Mutations in a minibinder against an AIM24 family protein

The target was an AIM24 family protein from Streptomycetaceae, possibly a single domain of it.

Target sequence: MRNGITKVLAGRRVESVSGGGRLDLTLDGPVTVRVAHEFRFAAPSFAAPAEVEHFFPALTFRPTATLLALVGRTVDSARITLAGGLELGFTGGGALSVPPHAQLAPWSVVTPDGAVCAGLPGGEVSWIEAETGPGEE

Starting binder: SIETFPLYDLASLKGMRAVLIKDIADAEAEMAAAKGVDDAAYNAEKDYRNEYQEQLAVVERLIKEKEQ

All structures and binding effects described here were computational predictions rather than experimental measurements.

Round 1. The binder's tyrosine 8 was changed to leucine, leucine 20 to isoleucine and glutamine 55 to leucine. Tyr8 had contacted target Ala58 and His37, hydrogen-bonding to the latter's backbone. Leu20 and Gln55 had rested on target Leu59, and Gln55 had hydrogen-bonded to target Thr60. Predicted affinity decreased, so the starting design remained the baseline. The variant could not be placed reliably, perhaps because leucine side chains cannot make those hydrogen bonds.

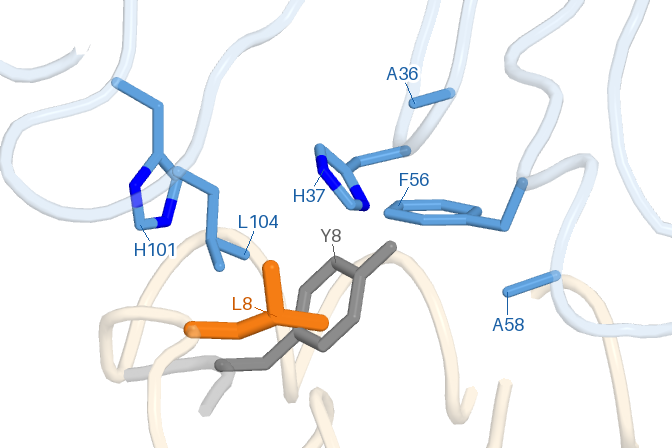
Tyrosine 8 to leucine near target His37 and Ala58, with the old side chain gray, the new one orange and target residues blue. Here and below, any dashes link polar atoms that lie close in one sampled model; the description keeps to bonds found in a majority of the models.

Round 2. Threonine 4 became valine, aspartate 23 asparagine and glutamine 55 glutamate. Thr4 had grazed target Ala58, Asp23 had no lasting contact, and Gln55 had engaged target Leu59 and Thr60. The calculation favored this set, which became the baseline. Val4 reached target Leu104, while Asn23 stayed uninvolved. Glu55 kept the glutamine's contacts, including hydrogen bonds to Thr60's backbone and side chain, and added packing against Thr60. Either gain may have helped.

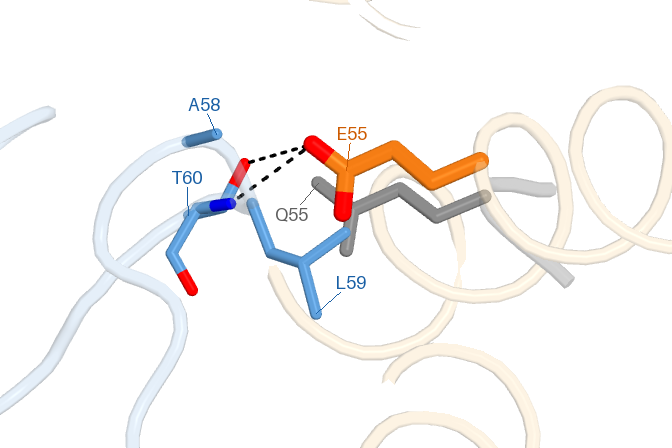
Glutamine 55 to glutamate beside target Leu59 and Thr60.

Round 3. Leucine 7, which lay against target Gln103 and Leu104, was mutated to asparagine, and glutamate 55, the partner of target Leu59 and Thr60, to serine. Predicted affinity fell, and the baseline stood. Asn7 retained only Leu104, and Ser55 made no stable contact. Serine was probably too short, and new hydrogen bonds from binder Tyr8 and Tyr52 evidently did not compensate.

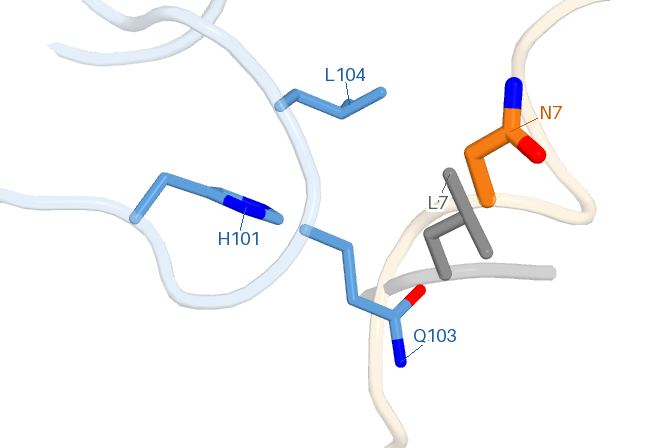
Leucine 7 to asparagine near target Gln103 and Leu104.

Round 4. The mutations were serine 1 to proline, leucine 20 to lysine and glutamate 51 to valine. Ser1 had shared a backbone hydrogen bond with target Ala58, Leu20 had touched target Leu59, and Glu51 had hydrogen-bonded to target Thr60. The calculation strongly disfavored the combination, and it was dropped. No trustworthy complex emerged. Placing a charged lysine against the hydrophobic Leu59 was one possible cause.

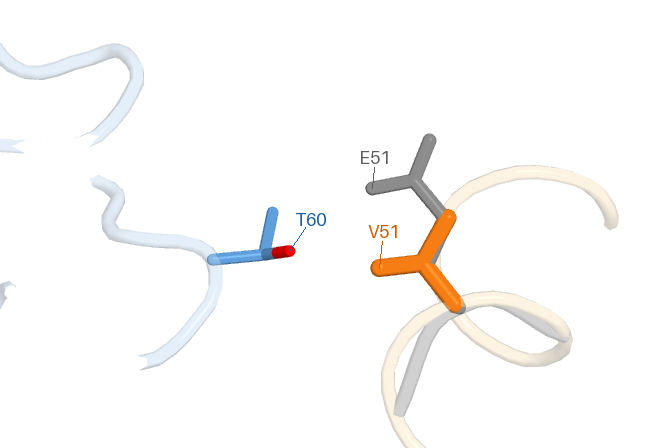
Glutamate 51 to valine near target Thr60, with the variant overlaid on the earlier pose.

Round 5. Tyrosine 8 was changed to histidine and glutamate 51 to isoleucine. Tyr8, in a binder loop, had contacted target His37, Phe56, Ala58 and Leu104, while Glu51 had hydrogen-bonded to target Thr60. Predicted affinity fell sharply, leaving the baseline unchanged. The binding geometry was uncertain, but the more polar histidine may have suited that largely nonpolar patch poorly.

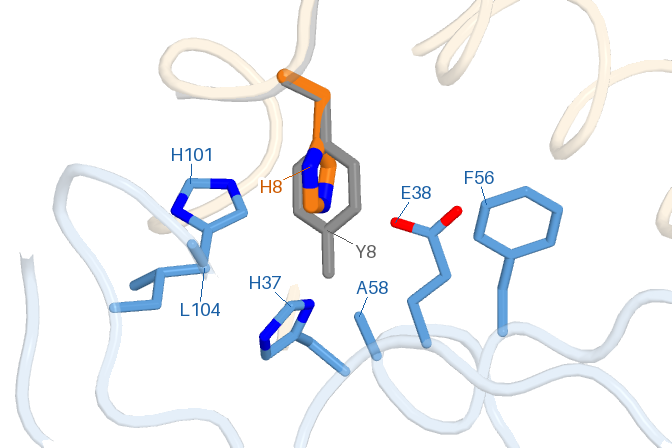
Tyrosine 8 to histidine near target His37, Phe56, Ala58 and Leu104, overlaid on the earlier pose.

Round 6. Leucine 7 went to methionine and methionine 16 to aspartate. Leu7 had leaned on target Gln103 and Leu104, and Met16, in the second helix, on target Phe56 and Leu59. The pair was computed to be highly unfavorable and was discarded. No dependable pose was found. Asp16 was the likelier culprit, since burying a carboxylate against hydrophobic residues costs it its surrounding water.

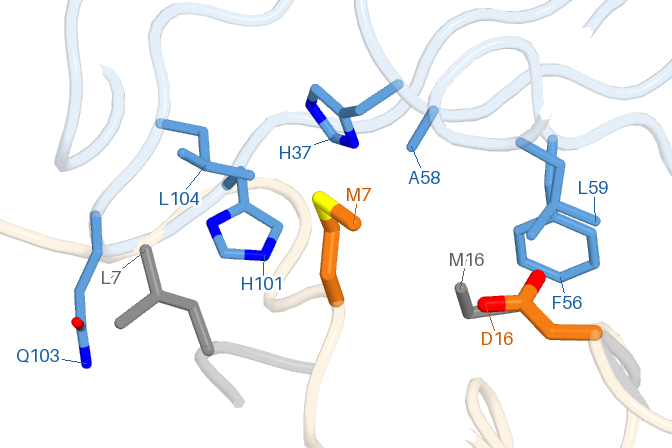
Methionine 16 to aspartate and leucine 7 to methionine near target Phe56, Leu59 and Leu104, overlaid on the earlier pose.

Round 7. In the binder's third helix, glutamate 51 became lysine and valine 58 became glutamate. Glu51 had hydrogen-bonded to target Thr60, whereas Val58 had no regular partner. Predicted affinity rose, and both mutations entered the baseline. Lys51 packed against Thr60 and Glu58 made no lasting contact. Binder Tyr52 gained a hydrogen bond to Thr60's backbone, while Tyr8 lost target Leu104. A better fit around Thr60 was plausible, though neither mutation was tested alone.

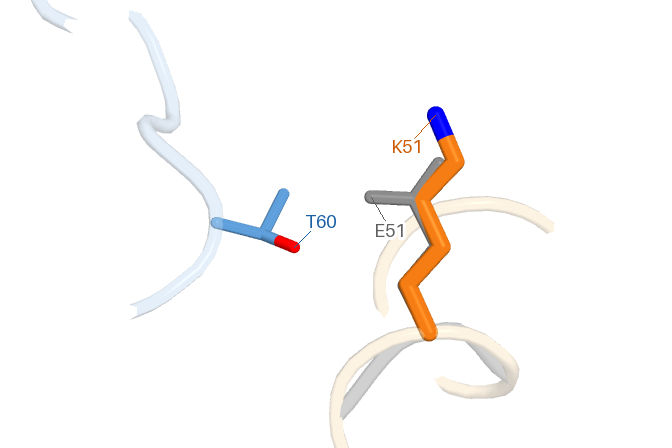
Glutamate 51 to lysine beside target Thr60, with the old binder overlaid on the new pose.

Round 8. This round combined leucine 20 to tyrosine, glutamate 30 to glutamine and lysine 51 to histidine. Leu20 had met target Leu59, Glu30 had brushed target Arg62, and Lys51 had lain against target Thr60. A large decrease in predicted affinity left the baseline in place. The variant had no reliable placement, although tyrosine may have been too bulky beside Leu59.

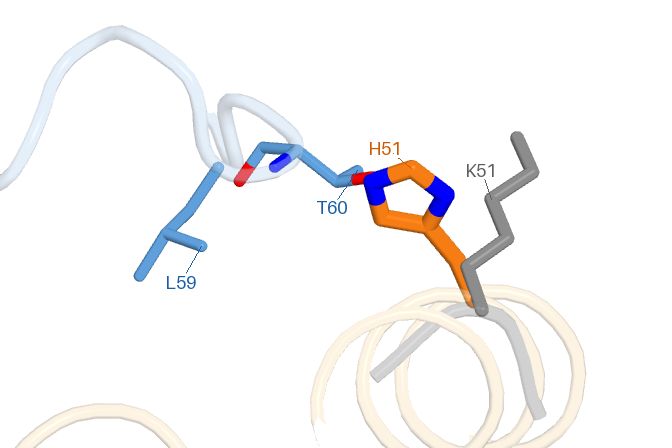
Lysine 51 to histidine near target Leu59 and Thr60, overlaid on the earlier pose.

Round 9. The only mutation was phenylalanine 5 to tyrosine, in the first helix, where the ring had packed against target Ala58 and Leu59. It was strongly disfavored by the calculation and was not kept. Tyr5 preserved that packing and added a hydrogen bond to Ala58's backbone, while binder Tyr52 switched its hydrogen bond from target Thr60's backbone to target Arg62. These contacts did not readily explain so large a penalty, though burying the hydroxyl may have been costly.

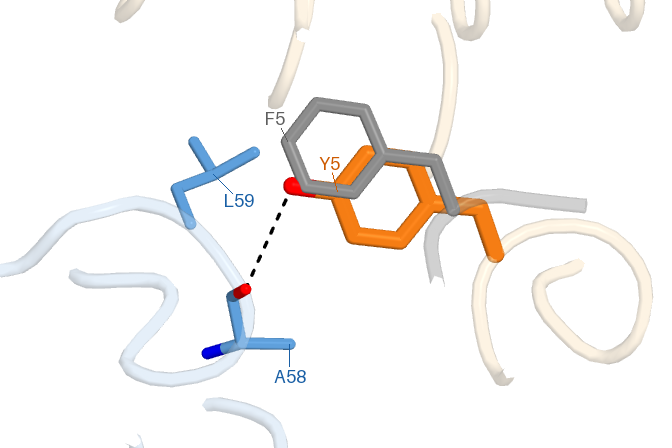
Phenylalanine 5 to tyrosine beside target Ala58 and Leu59.

Round 10. Aspartate 26 was changed to glutamate, tyrosine 48 to leucine and lysine 51 to arginine. Asp26 had just reached target Arg62, Tyr48 had spanned target Thr60 and Arg62, and Lys51 had touched Thr60. Predicted affinity decreased steeply, and the baseline held. Glu26 had no stable partner, Leu48 kept only Arg62, and Arg51 scarcely met Thr60. Reduced coverage of Thr60 probably contributed.

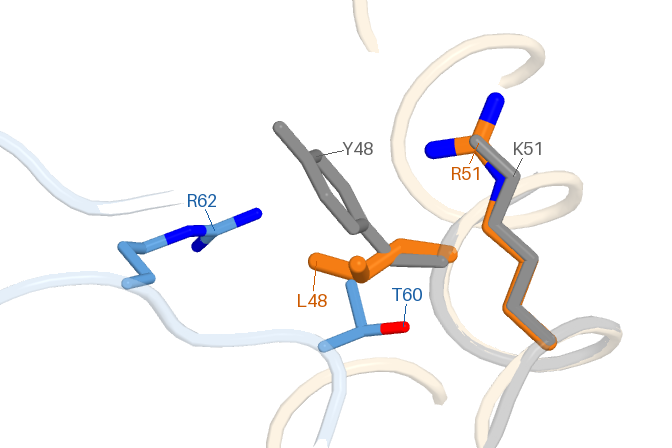
Tyrosine 48 to leucine and lysine 51 to arginine near target Thr60 and Arg62, with the old binder overlaid on the new pose.

Round 11. Phenylalanine 5 became aspartate, valine 19 isoleucine and aspartate 26 isoleucine. On the target, Phe5 had covered Ala58 and Leu59, Val19 had contacted His54, Phe56 and Leu59, and Asp26 had grazed Arg62. The set was computed to be very unfavorable and was abandoned. No credible pose remained. Replacing a hydrophobic ring with a charge at position 5 was a likely contributor.

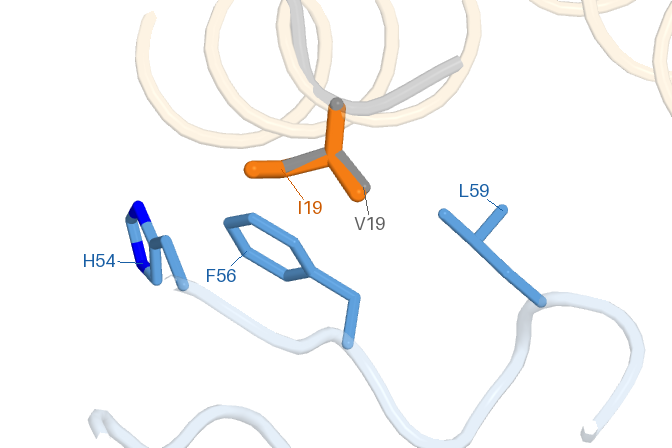
Valine 19 to isoleucine near target His54, Phe56 and Leu59, overlaid on the earlier pose.

Round 12. Tyrosine 8 alone was mutated to phenylalanine. In this baseline it had packed against target His37 and Ala58 without its earlier hydrogen bond. Predicted affinity increased, and the mutation was carried forward. Phe8 kept both partners and also reached target Leu104. The hydroxyl had apparently become dispensable, and removing it may have let the ring settle against the nonpolar surface.

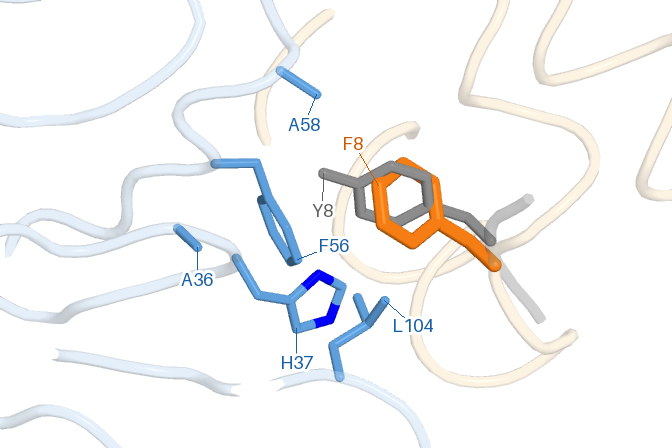
Tyrosine 8 to phenylalanine among target His37, Ala58 and Leu104.

Round 13. Glutamate 30 went to aspartate and tyrosine 52 to leucine. Glu30 had lightly touched target Arg62, while Tyr52 had packed against target Thr60 and hydrogen-bonded to its backbone. The calculation heavily disfavored the pair, so the baseline stayed. Asp30 made no steady contact and Leu52 hardly reached Thr60. Binder Lys51 also lost Thr60, and Ser12 lost its hydrogen bond to target His37. Tyrosine's reach and hydroxyl were probably both missed.

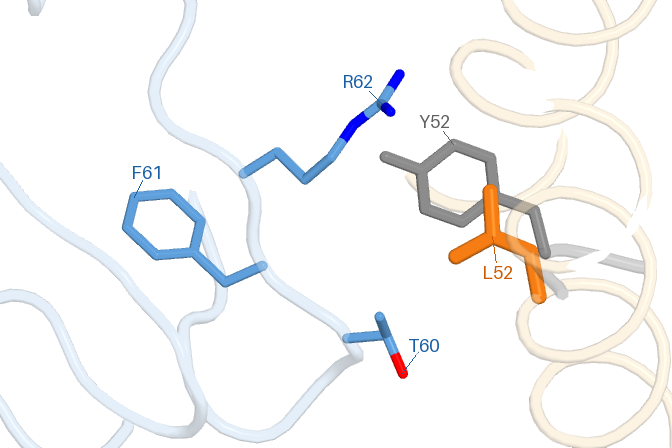
Tyrosine 52 to leucine near target Thr60, Phe61 and Arg62.

Round 14. Phenylalanine 5, lying on target Ala58 and Leu59, was changed to leucine, and lysine 51, lying on target Thr60, to glutamine. Predicted affinity fell, and neither was retained. Gln51 added a hydrogen bond to Thr60, but Leu5 held only Leu59. Binder Val4, Leu7 and Phe8 gained contacts around target His101 and Leu104, while Phe8, Ser12 and Val19 lost others. The smaller side chain at position 5 may have let the binder shift.

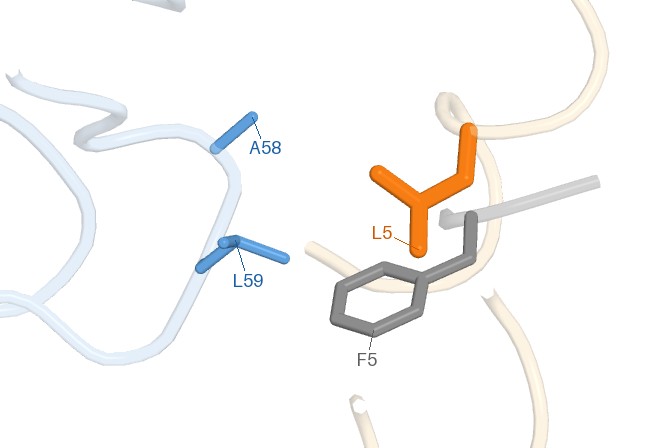
Phenylalanine 5 to leucine beside target Ala58 and Leu59.

Round 15. The mutations were phenylalanine 8 to leucine, lysine 51 to leucine and glutamate 55 to glutamine. Phe8 had contacted target His37, Ala58 and Leu104. Lys51 and Glu55 had both met target Thr60, and Glu55 also Leu59. Predicted affinity fell a long way, and the baseline was kept. Leu8 lost Ala58, Leu51 still touched Thr60, and Gln55 lost its packing on Thr60 and its bond to that backbone. Binder Ser1, Val19 and Tyr48 also lost contacts, suggesting a general loosening.

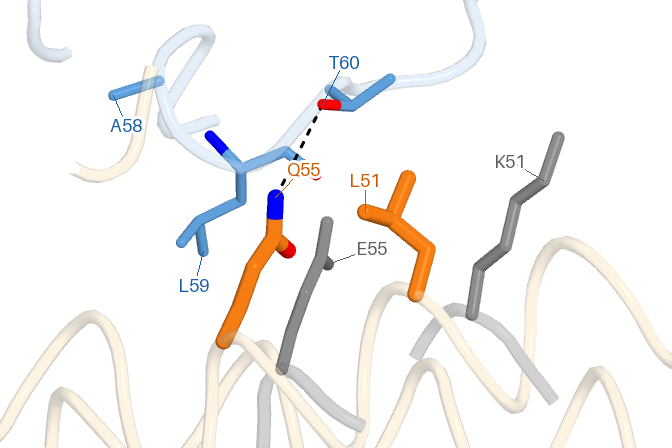
Glutamate 55 to glutamine and lysine 51 to leucine near target Leu59 and Thr60.

Round 16. Phenylalanine 8 became leucine, leucine 20 valine and alanine 27 leucine. Phe8 had touched target His37, Ala58 and Leu104, Leu20 had met target Leu59, and Ala27 had skimmed target Arg62. The set was computed to be favorable and became the baseline. Leu8 only grazed His37 and Leu104, Val20 kept Leu59, and Leu27 packed against Arg62. Binder Glu30 replaced Glu45 as Arg62's salt-bridge partner, and Lys51 left Thr60. Better enclosure of Arg62 may have outweighed the lost contacts.

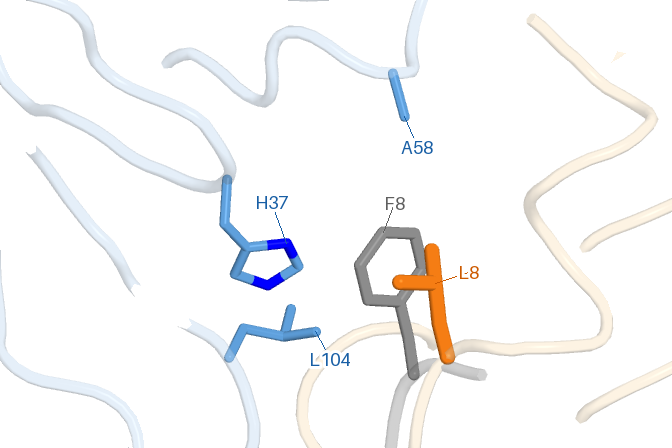
Phenylalanine 8 to leucine near target His37, Ala58 and Leu104.

The round 16 design was the best overall, with a confidently modelled interface and a predicted affinity far above the start. It carried Val4, Leu8, Val20, Asn23, Leu27, Lys51, Glu55 and Glu58.

Final binder: SIEVFPLLDLASLKGMRAVVIKNIADLEAEMAAAKGVDDAAYNAEKDYRNKYQEELAEVERLIKEKEQ

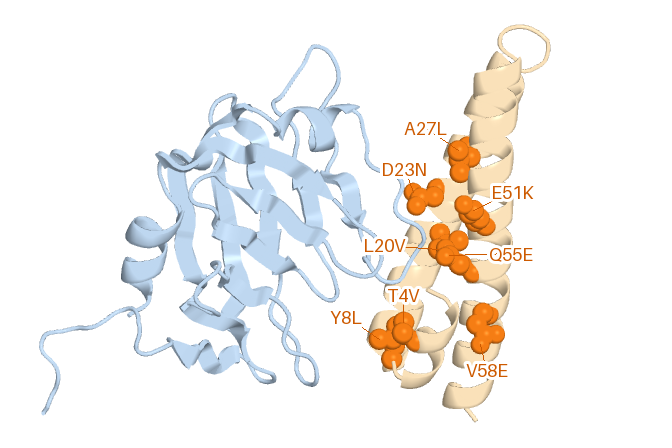
The final complex, with the target pale blue, the binder pale orange and side chains that differ from the start as orange spheres.

The predictions favored a binder built around the target loop from Phe56 to Arg62. Target Phe56, Ala58 and Leu59 were best covered by hydrophobic side chains: binder Phe5, Met16, Val19 and Val20. Around target Thr60, the calculation preferred Tyr48 for packing, with Tyr52 and Glu55 long and polar enough to hydrogen-bond to its backbone. Target Arg62 was suited by Tyr48 and Leu27 alongside it and Glu30 opposite its charge. At the edges, binder Ser1 made a backbone hydrogen bond with target Ala58, and Ser12 bonded to target His37 and His101. Position 8 accepted a nonpolar residue and did not require a ring.

The calculation disfavored designs with charges at binder positions 5, 16 or 20, tyrosine at 20, or shorter side chains at 48, 52 or 55, although each of these came with other mutations. The clearest single change to avoid was a hydroxyl on Phe5, which lowered predicted affinity greatly despite forming a new hydrogen bond.